Scientist: The target is a USP8 dimerisation domain-containing protein from Steinernema.

Target sequence: MNSDVLIVLNPKVRFEQLVAKSTVNVQLHPSMPLMRLIDALCLMKRLYEEYFEARNLEYAYMYGMRILSVSKAVVSRQDYCSSMTHIIENKILSKEFYAQMEQIRDAINHTYAKEAELLSKNMQERREQLLSATVSPESEHA

Starting nanobody, numbered sequentially like the target: QVQLQESGGGLVQPGGSLRLSCAASGTGAILILAGWYRQAPGKERELVASITITGSAKYAESVEGRFTISRDNVKNTLYLQMNSLKPEDTAMYYCRDRFTDSWGQGTQVTVSS

Modelled complex:
């Protein structure tokens, strides 16, 4: 069985793989200017919004999780200060952003579950058709 | 894949304290919008406390003032300090990351004289 087919049949594994490629192992070089990271977050937020508006939910999820990963690293820096809190908490990680990310997560899981159900049904119907074709009743006449 | 492991549960007398920990590990391990949930026998799982990556915390009314949630973003660890424990706090306590929909296996907290 094709590995892609096996993954589609298992929505939980499929979502775990999306999570894995959506999370960035952020190793911030200590000399990286914090404001450059904030500028990158703003750019990523615009890309996220474009994907969300286009209903490209997997890419929206990936960029949203990347925004969260980088934001986590930013707020953990020793040079992070309270004057930057407005940008991170109100512009980047807004209440709307958090609500959208939960909606995206739910929509993706719903789609994965629906696609798994459809594929499983189609595979079962094909298997039954093949069995029916190999076991044909014969009519005998006198 | 992300693995969440709770620890710090146990048996304690009323009025006592416990500190729960949740360590996140595995490829892409992140505690983003993380929280503690609990489930008492015969009851539905309920949110106890949650915390954002910037440290903003929210609490269930039943535990506010007694419990404190915190996080260590460098260690990728979530904590729940539980003070002034009551018998009604007896439950299995679970760690969760809401965006990755990841759950720990749980740690039992039993408050009994």
């Amino acid at each position: 069985m094709n590995s892609d087919v096996l993954i589609v049949l298992n929505p939980k594994v499929r979502f775990e793989q999306l999570v894995a490629k959506s999370t960035v192992n952020v190793q911030l070089h200590p000399s990286m200017p914090l404001m450059r990271l904030i500028d990158a977050l703003c750019l990523m937020k615009r890309l996220y919004e474009e994907y969300f508006e286009a209903r490209n939910l997997e890419y929206a999820y990936m960029y949203g999780m990347r925004i969260l990963s980088v934001s986590k690293a930013v707020v953990s820096r020793q040079d992070y200060c309270s004057s930057m809190t407005h940008i991170i908490e109100n512009k980047i990680l807004s209440k709307e952003f958090y609500a959208q990310m939960e909606q995206i997560r739910d929509a993706i899981n719903h789609t994965y579950a629906k696609e798994a159900e459809l594929l499983s049904k189609n595979m079962q119907e094909r298997r039954e058709q093949l069995l029916s074709a190999t076991v044909s009743p014969e009519s005998e006449h006198a | 894949q992300v693995q969440l492991q709770e620890s710090g549960g146990g048996l304690v007398q009323p009025g006592g304290s416990l500190r729960l920990s949740c360590a996140a590990s595995g490829t892409g391990a992140i505690l983003i919008l993380a929280g503690w949930y609990r489930q008492a026998p015969g009851k539905e799982r309920e949110l106890v406390a949650s915390i954002t990556i910037t440290g903003s915390a929210k609490y269930a009314e039943s535990v506010e003032g007694r419990f404190t949630i915190s996080r260590d973003n460098v260690k990728n660890t979530l904590y729940l300090q539980m003070n002034s424990l009551k018998p009604e706090d007896t439950a299995m306590y679970y760690c969760r990351d809401r965006f990755t929909d990841s759950w720990g296996q749980g740690t039992q907290v039993t408050v009994s004289s």

Colleague: All structures and effects here are computed predictions about the interface, not measurements.

Scientist: What does T54H/R98D/T100F do to the nanobody?

Colleague: It is expected to hurt badly, and no reliable pose emerges. Originally, Thr54 in CDR2 hydrogen-bonds to the target's Glu89, while in CDR3, Arg98 forms a salt bridge with target Glu102 and Thr100 rests on target Val19. Aspartate could repel Glu102, but the mutations can't be judged separately.

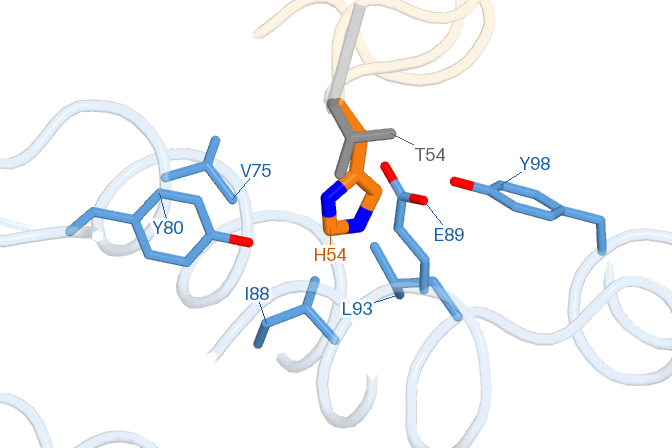
T54H laid onto the earlier pose near target Ile88, Glu89 and Leu93, with the old side chain gray, the new orange and target residues blue. In every panel, a dashed line is a polar contact in that particular model; the text counts only contacts that most of the models share.

Scientist: What about F99S, in CDR3?

Colleague: That is expected to help, and becomes the current lead. Phe99 lies against the target's Leu68, Tyr98, Met101 and Glu102. Serine trades these for Met65 and keeps a backbone hydrogen bond to Tyr61. Perhaps the ring fits awkwardly between these helices.

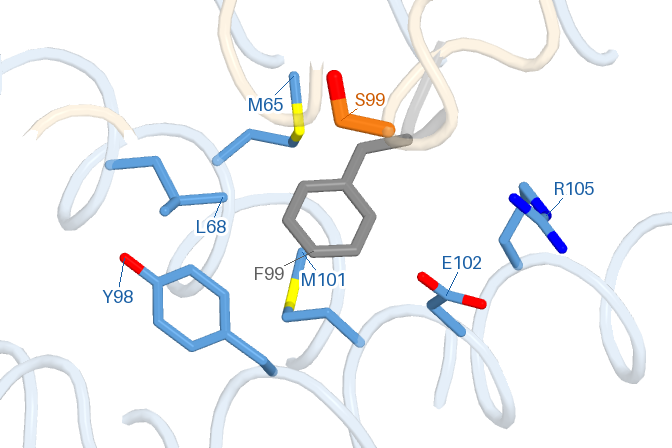
F99S with target Met65, Leu68, Tyr98 and Met101.

Scientist: And L31D, in CDR1?

Colleague: No real change is expected, so it isn't kept. Leucine and aspartate both only graze the target's Lys72, probably too lightly for charge to matter.

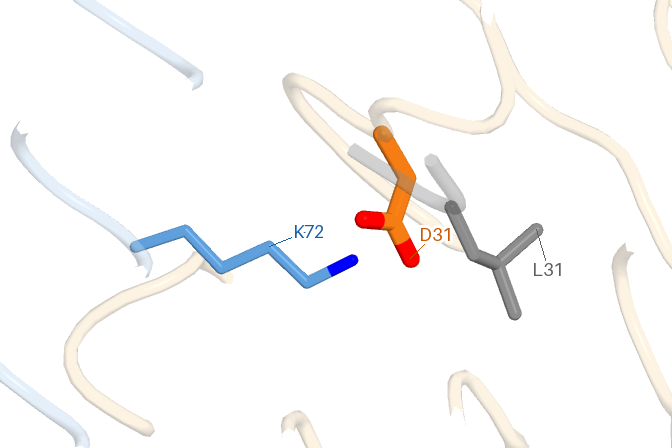
L31D with target Lys72.

Scientist: How does T100L fare?

Colleague: It is expected to hurt, and is dropped. Leucine still touches target Val19 and adds a backbone hydrogen bond to Arg105, while the binder's Asp101 reaches target Phe15. These gains don't explain the setback.

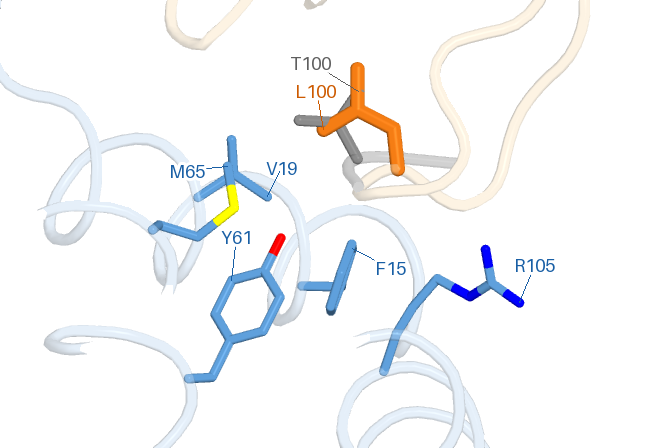
T100L with target Phe15, Val19 and Arg105.

Scientist: What happens with I32F, in CDR1?

Colleague: This variant is expected to help and takes over as the current lead. Isoleucine meets only the target's Leu68, whereas phenylalanine also covers Tyr98, Met101 and Glu102. The ring plausibly fills the largely hydrophobic surface that the binder's Phe99 once covered.

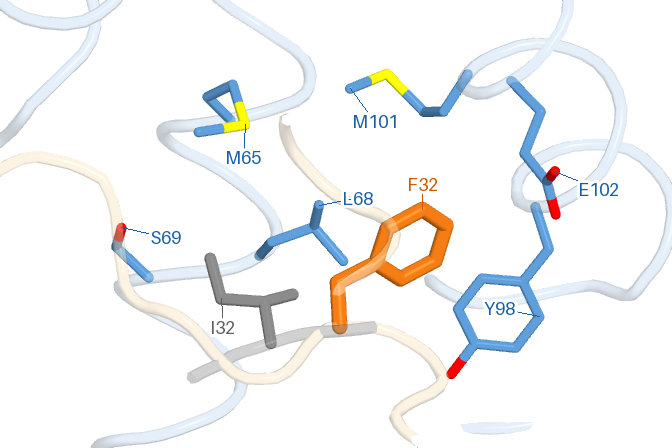
I32F with target Leu68, Tyr98, Met101 and Glu102.

Scientist: Next, T27F/T54K/S99Y?

Colleague: Together they are expected to hurt severely, leaving no trustworthy pose. In the current lead, Thr27 of CDR1 sits against target Val19, Ala20 and Thr23, Thr54 bonds to Glu89, and Ser99 touches Met65. Every replacement is bigger, so crowding is possible, though none can be singled out.

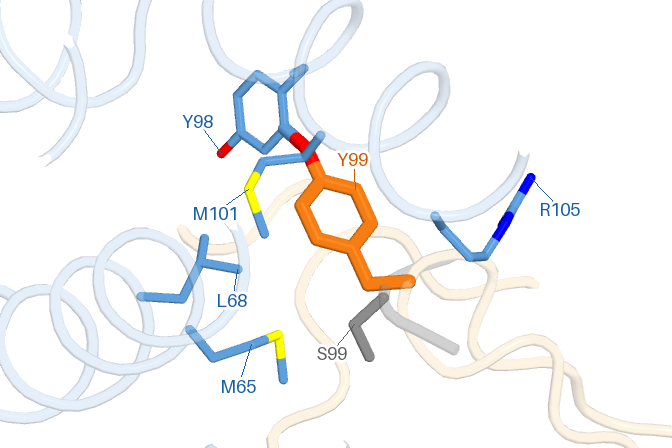
S99Y with target Met65, Leu68, Tyr98 and Met101.

Scientist: And S99K alone?

Colleague: Lysine is expected to hurt greatly, and the binder again has no dependable placement. A long, charged side chain probably suits the nonpolar surroundings of target Met65 poorly. Serine stays.

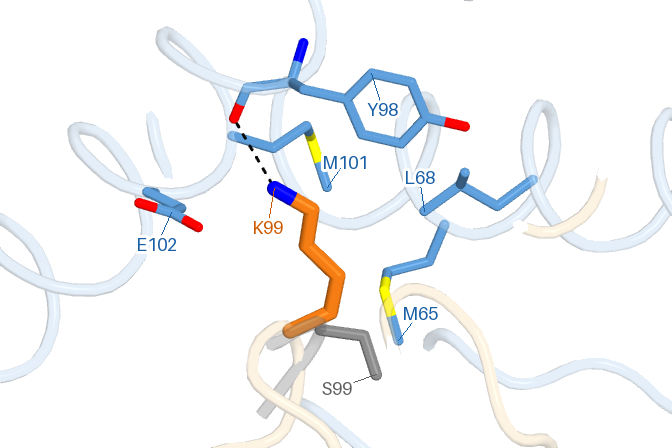
S99K with target Met65, Leu68 and Met101.

Scientist: What about I53Y, in CDR2?

Colleague: Expect it to hurt a great deal. Ile53 nestles among the target's Leu68, Lys72 and Leu93, while tyrosine yields no convincing pose. The site may be too tight for a ring with a polar tip.

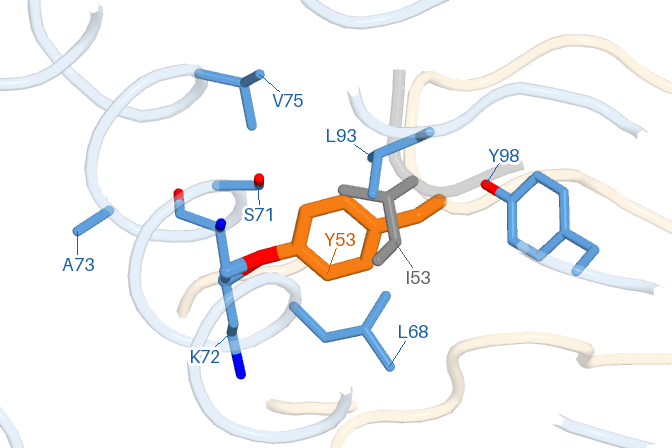
I53Y with target Leu68, Lys72 and Leu93.

Scientist: How about I30N/L33Y/K58N?

Colleague: The combination is expected to help, making it the current lead. In CDR1, Asn30 gives up isoleucine's contacts with target Met65 and Leu68 but retains the backbone bond to Lys72. Tyr33 lies against Tyr98 and Glu102, where leucine only brushed Glu102. In CDR2, Asn58 removes a positive charge near target Lys95. The binder's Phe32 also shifts from Tyr98 and Met101 toward Met65, Ser69 and Lys72. Better packing and less repulsion could both contribute.

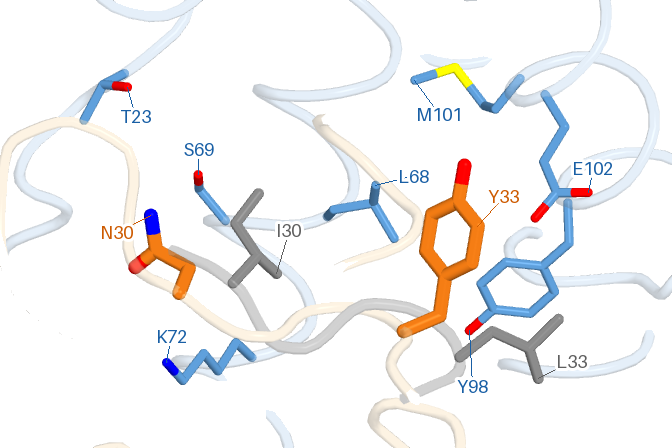
I30N/L33Y with target Leu68, Lys72, Tyr98 and Glu102.

Scientist: Then N30V/F32I/T54S?

Colleague: It is expected to hurt considerably. Val30 preserves the backbone bond to target Lys72, and Ser54 still bonds to Glu89, though it loses Thr85. Ile32 lets go of Met65 and Ser69. Losing the ring is a reasonable suspect, given the earlier I32F result.

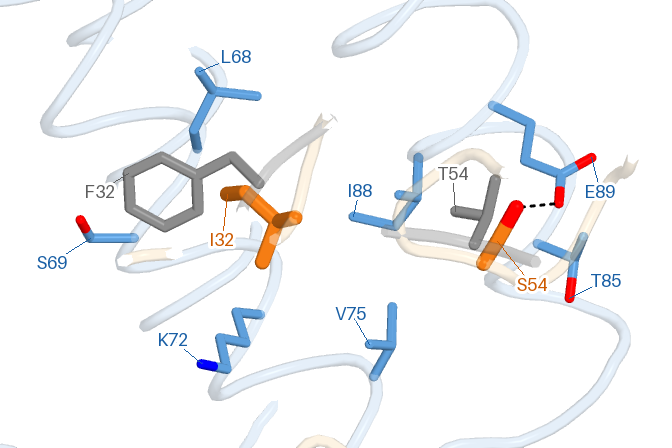
F32I/T54S with target Leu68, Ser69, Lys72, Thr85 and Glu89.

Scientist: What does Y33G/T54L/T100I do?

Colleague: These mutations are expected to hurt substantially. Glycine all but abandons tyrosine's contacts with target Tyr98 and Glu102. Leu54 reaches Val75 and Ile88 but cannot supply threonine's hydrogen bond to Glu89. Ile100 stays on Val19 and adds a backbone bond to Arg105, as leucine did. Any of them may share the blame.

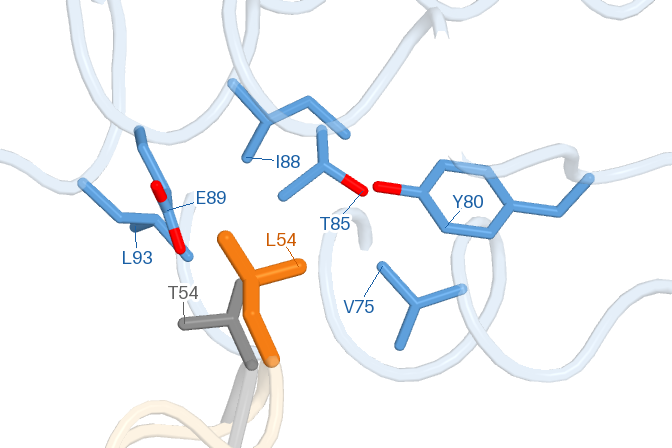
T54L with target Val75, Thr85, Ile88 and Glu89.

Scientist: And S99I?

Colleague: Isoleucine is expected to help, and this becomes the current lead. It keeps the backbone bond to target Tyr61 and exchanges serine's Met65 contact for Tyr61, Leu68 and Met101. A compact hydrophobic side chain seems to fill the space without an aromatic ring's bulk or lysine's charge.

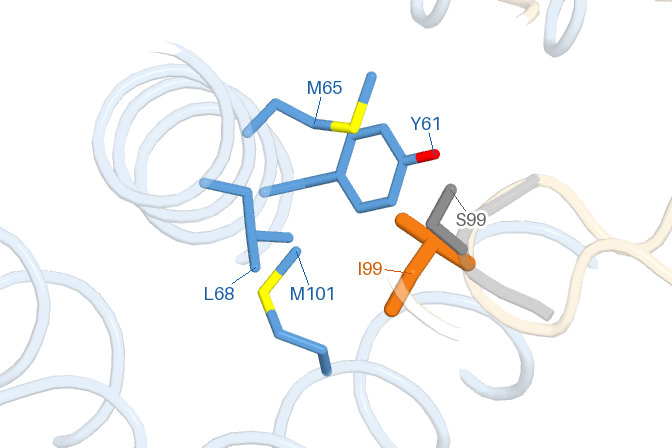
S99I with target Tyr61, Met65, Leu68 and Met101.

Scientist: What about N30L?

Colleague: The expected effect is neutral, so asparagine remains. Leucine touches target Thr23 but loses the backbone bond to Lys72. The binder's Thr27 slips off Ala20 and Thr23 while its Ile53 gains Val75, so the changes may cancel.

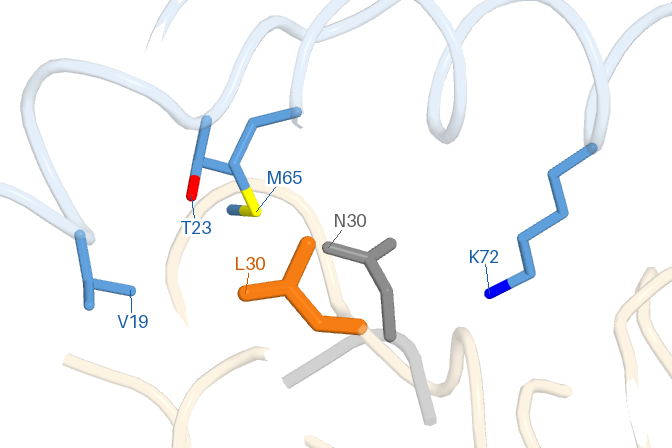
N30L with target Thr23 and Lys72.

Scientist: How does F32I/R98L/D101K compare?

Colleague: It is expected to hurt sharply. Ile32 again loses target Met65 and Ser69, and Leu98 forfeits arginine's salt bridge to Glu102 and backbone bond to Arg105. In CDR3, Lys101 replaces an aspartate close to the target's like-charged Asp106 and forms its own bridge to Glu102, apparently without making up for those losses.

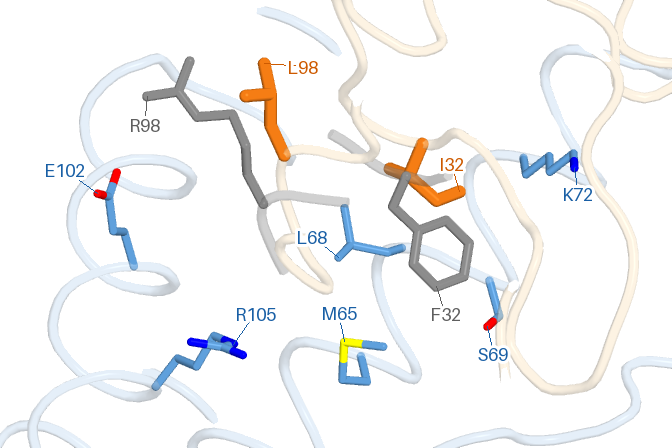
F32I/R98L with target Met65, Ser69, Glu102 and Arg105.

Scientist: And F32N/T54W/T100S?

Colleague: This set is expected to hurt heavily. Of the ring's target contacts, Asn32 keeps only Leu68. Trp54 spreads over Ser71, Val75, Thr85, Ile88 and Leu93 and hydrogen-bonds to Tyr80, but loses Glu89, while the binder's Ile53 leaves Leu93. Ser100 still meets Val19. Tryptophan's broad reach doesn't rescue the variant, though its own effect is unknown.

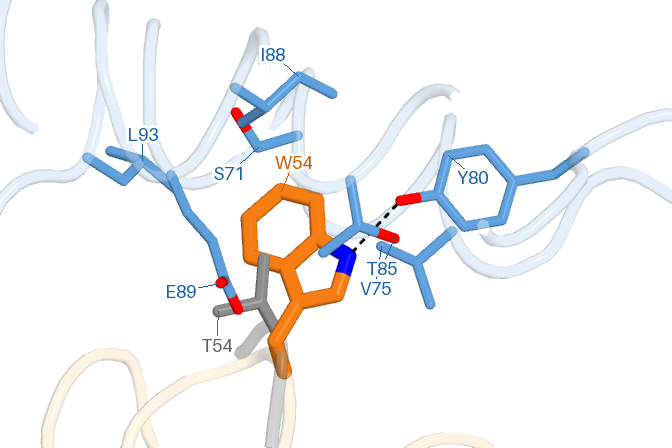
T54W with target Val75, Tyr80, Ile88, Glu89 and Leu93.

Scientist: Which design comes out best overall?

Colleague: The one carrying I30N/I32F/L33Y/K58N/F99I, with a confidently modelled interface predicted to be far better than the starting one.

Its sequence: QVQLQESGGGLVQPGGSLRLSCAASGTGANLFYAGWYRQAPGKERELVASITITGSANYAESVEGRFTISRDNVKNTLYLQMNSLKPEDTAMYYCRDRITDSWGQGTQVTVSS

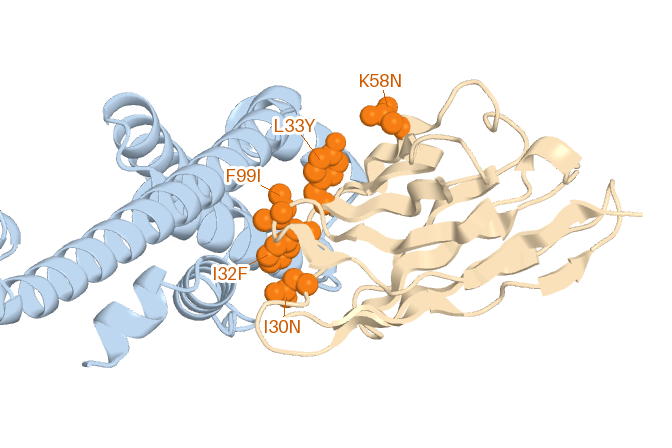
The final complex, with the target pale blue, the binder pale orange and side chains that differ from the start as orange spheres.

Scientist: So what does this target want from a binder?

Colleague: The predictions favor well-fitted hydrophobic side chains around the target's helical Leu68: phenylalanine at binder position 32 and isoleucine at 53 and 99. They also favor Thr100 over leucine beside target Val19.

With less certainty, since these positions only change in groups, they support Tyr33 against target Tyr98, Thr54 hydrogen-bonding to Glu89, Arg98 pairing with Glu102, and a neutral residue at 58. Binder position 30 tolerates asparagine or leucine, and 31 leucine or aspartate.

They argue against tyrosine at 53, lysine or aromatic bulk at 99, and shrinking the ring at 32. Extra contacts alone don't reliably make a better predicted interface.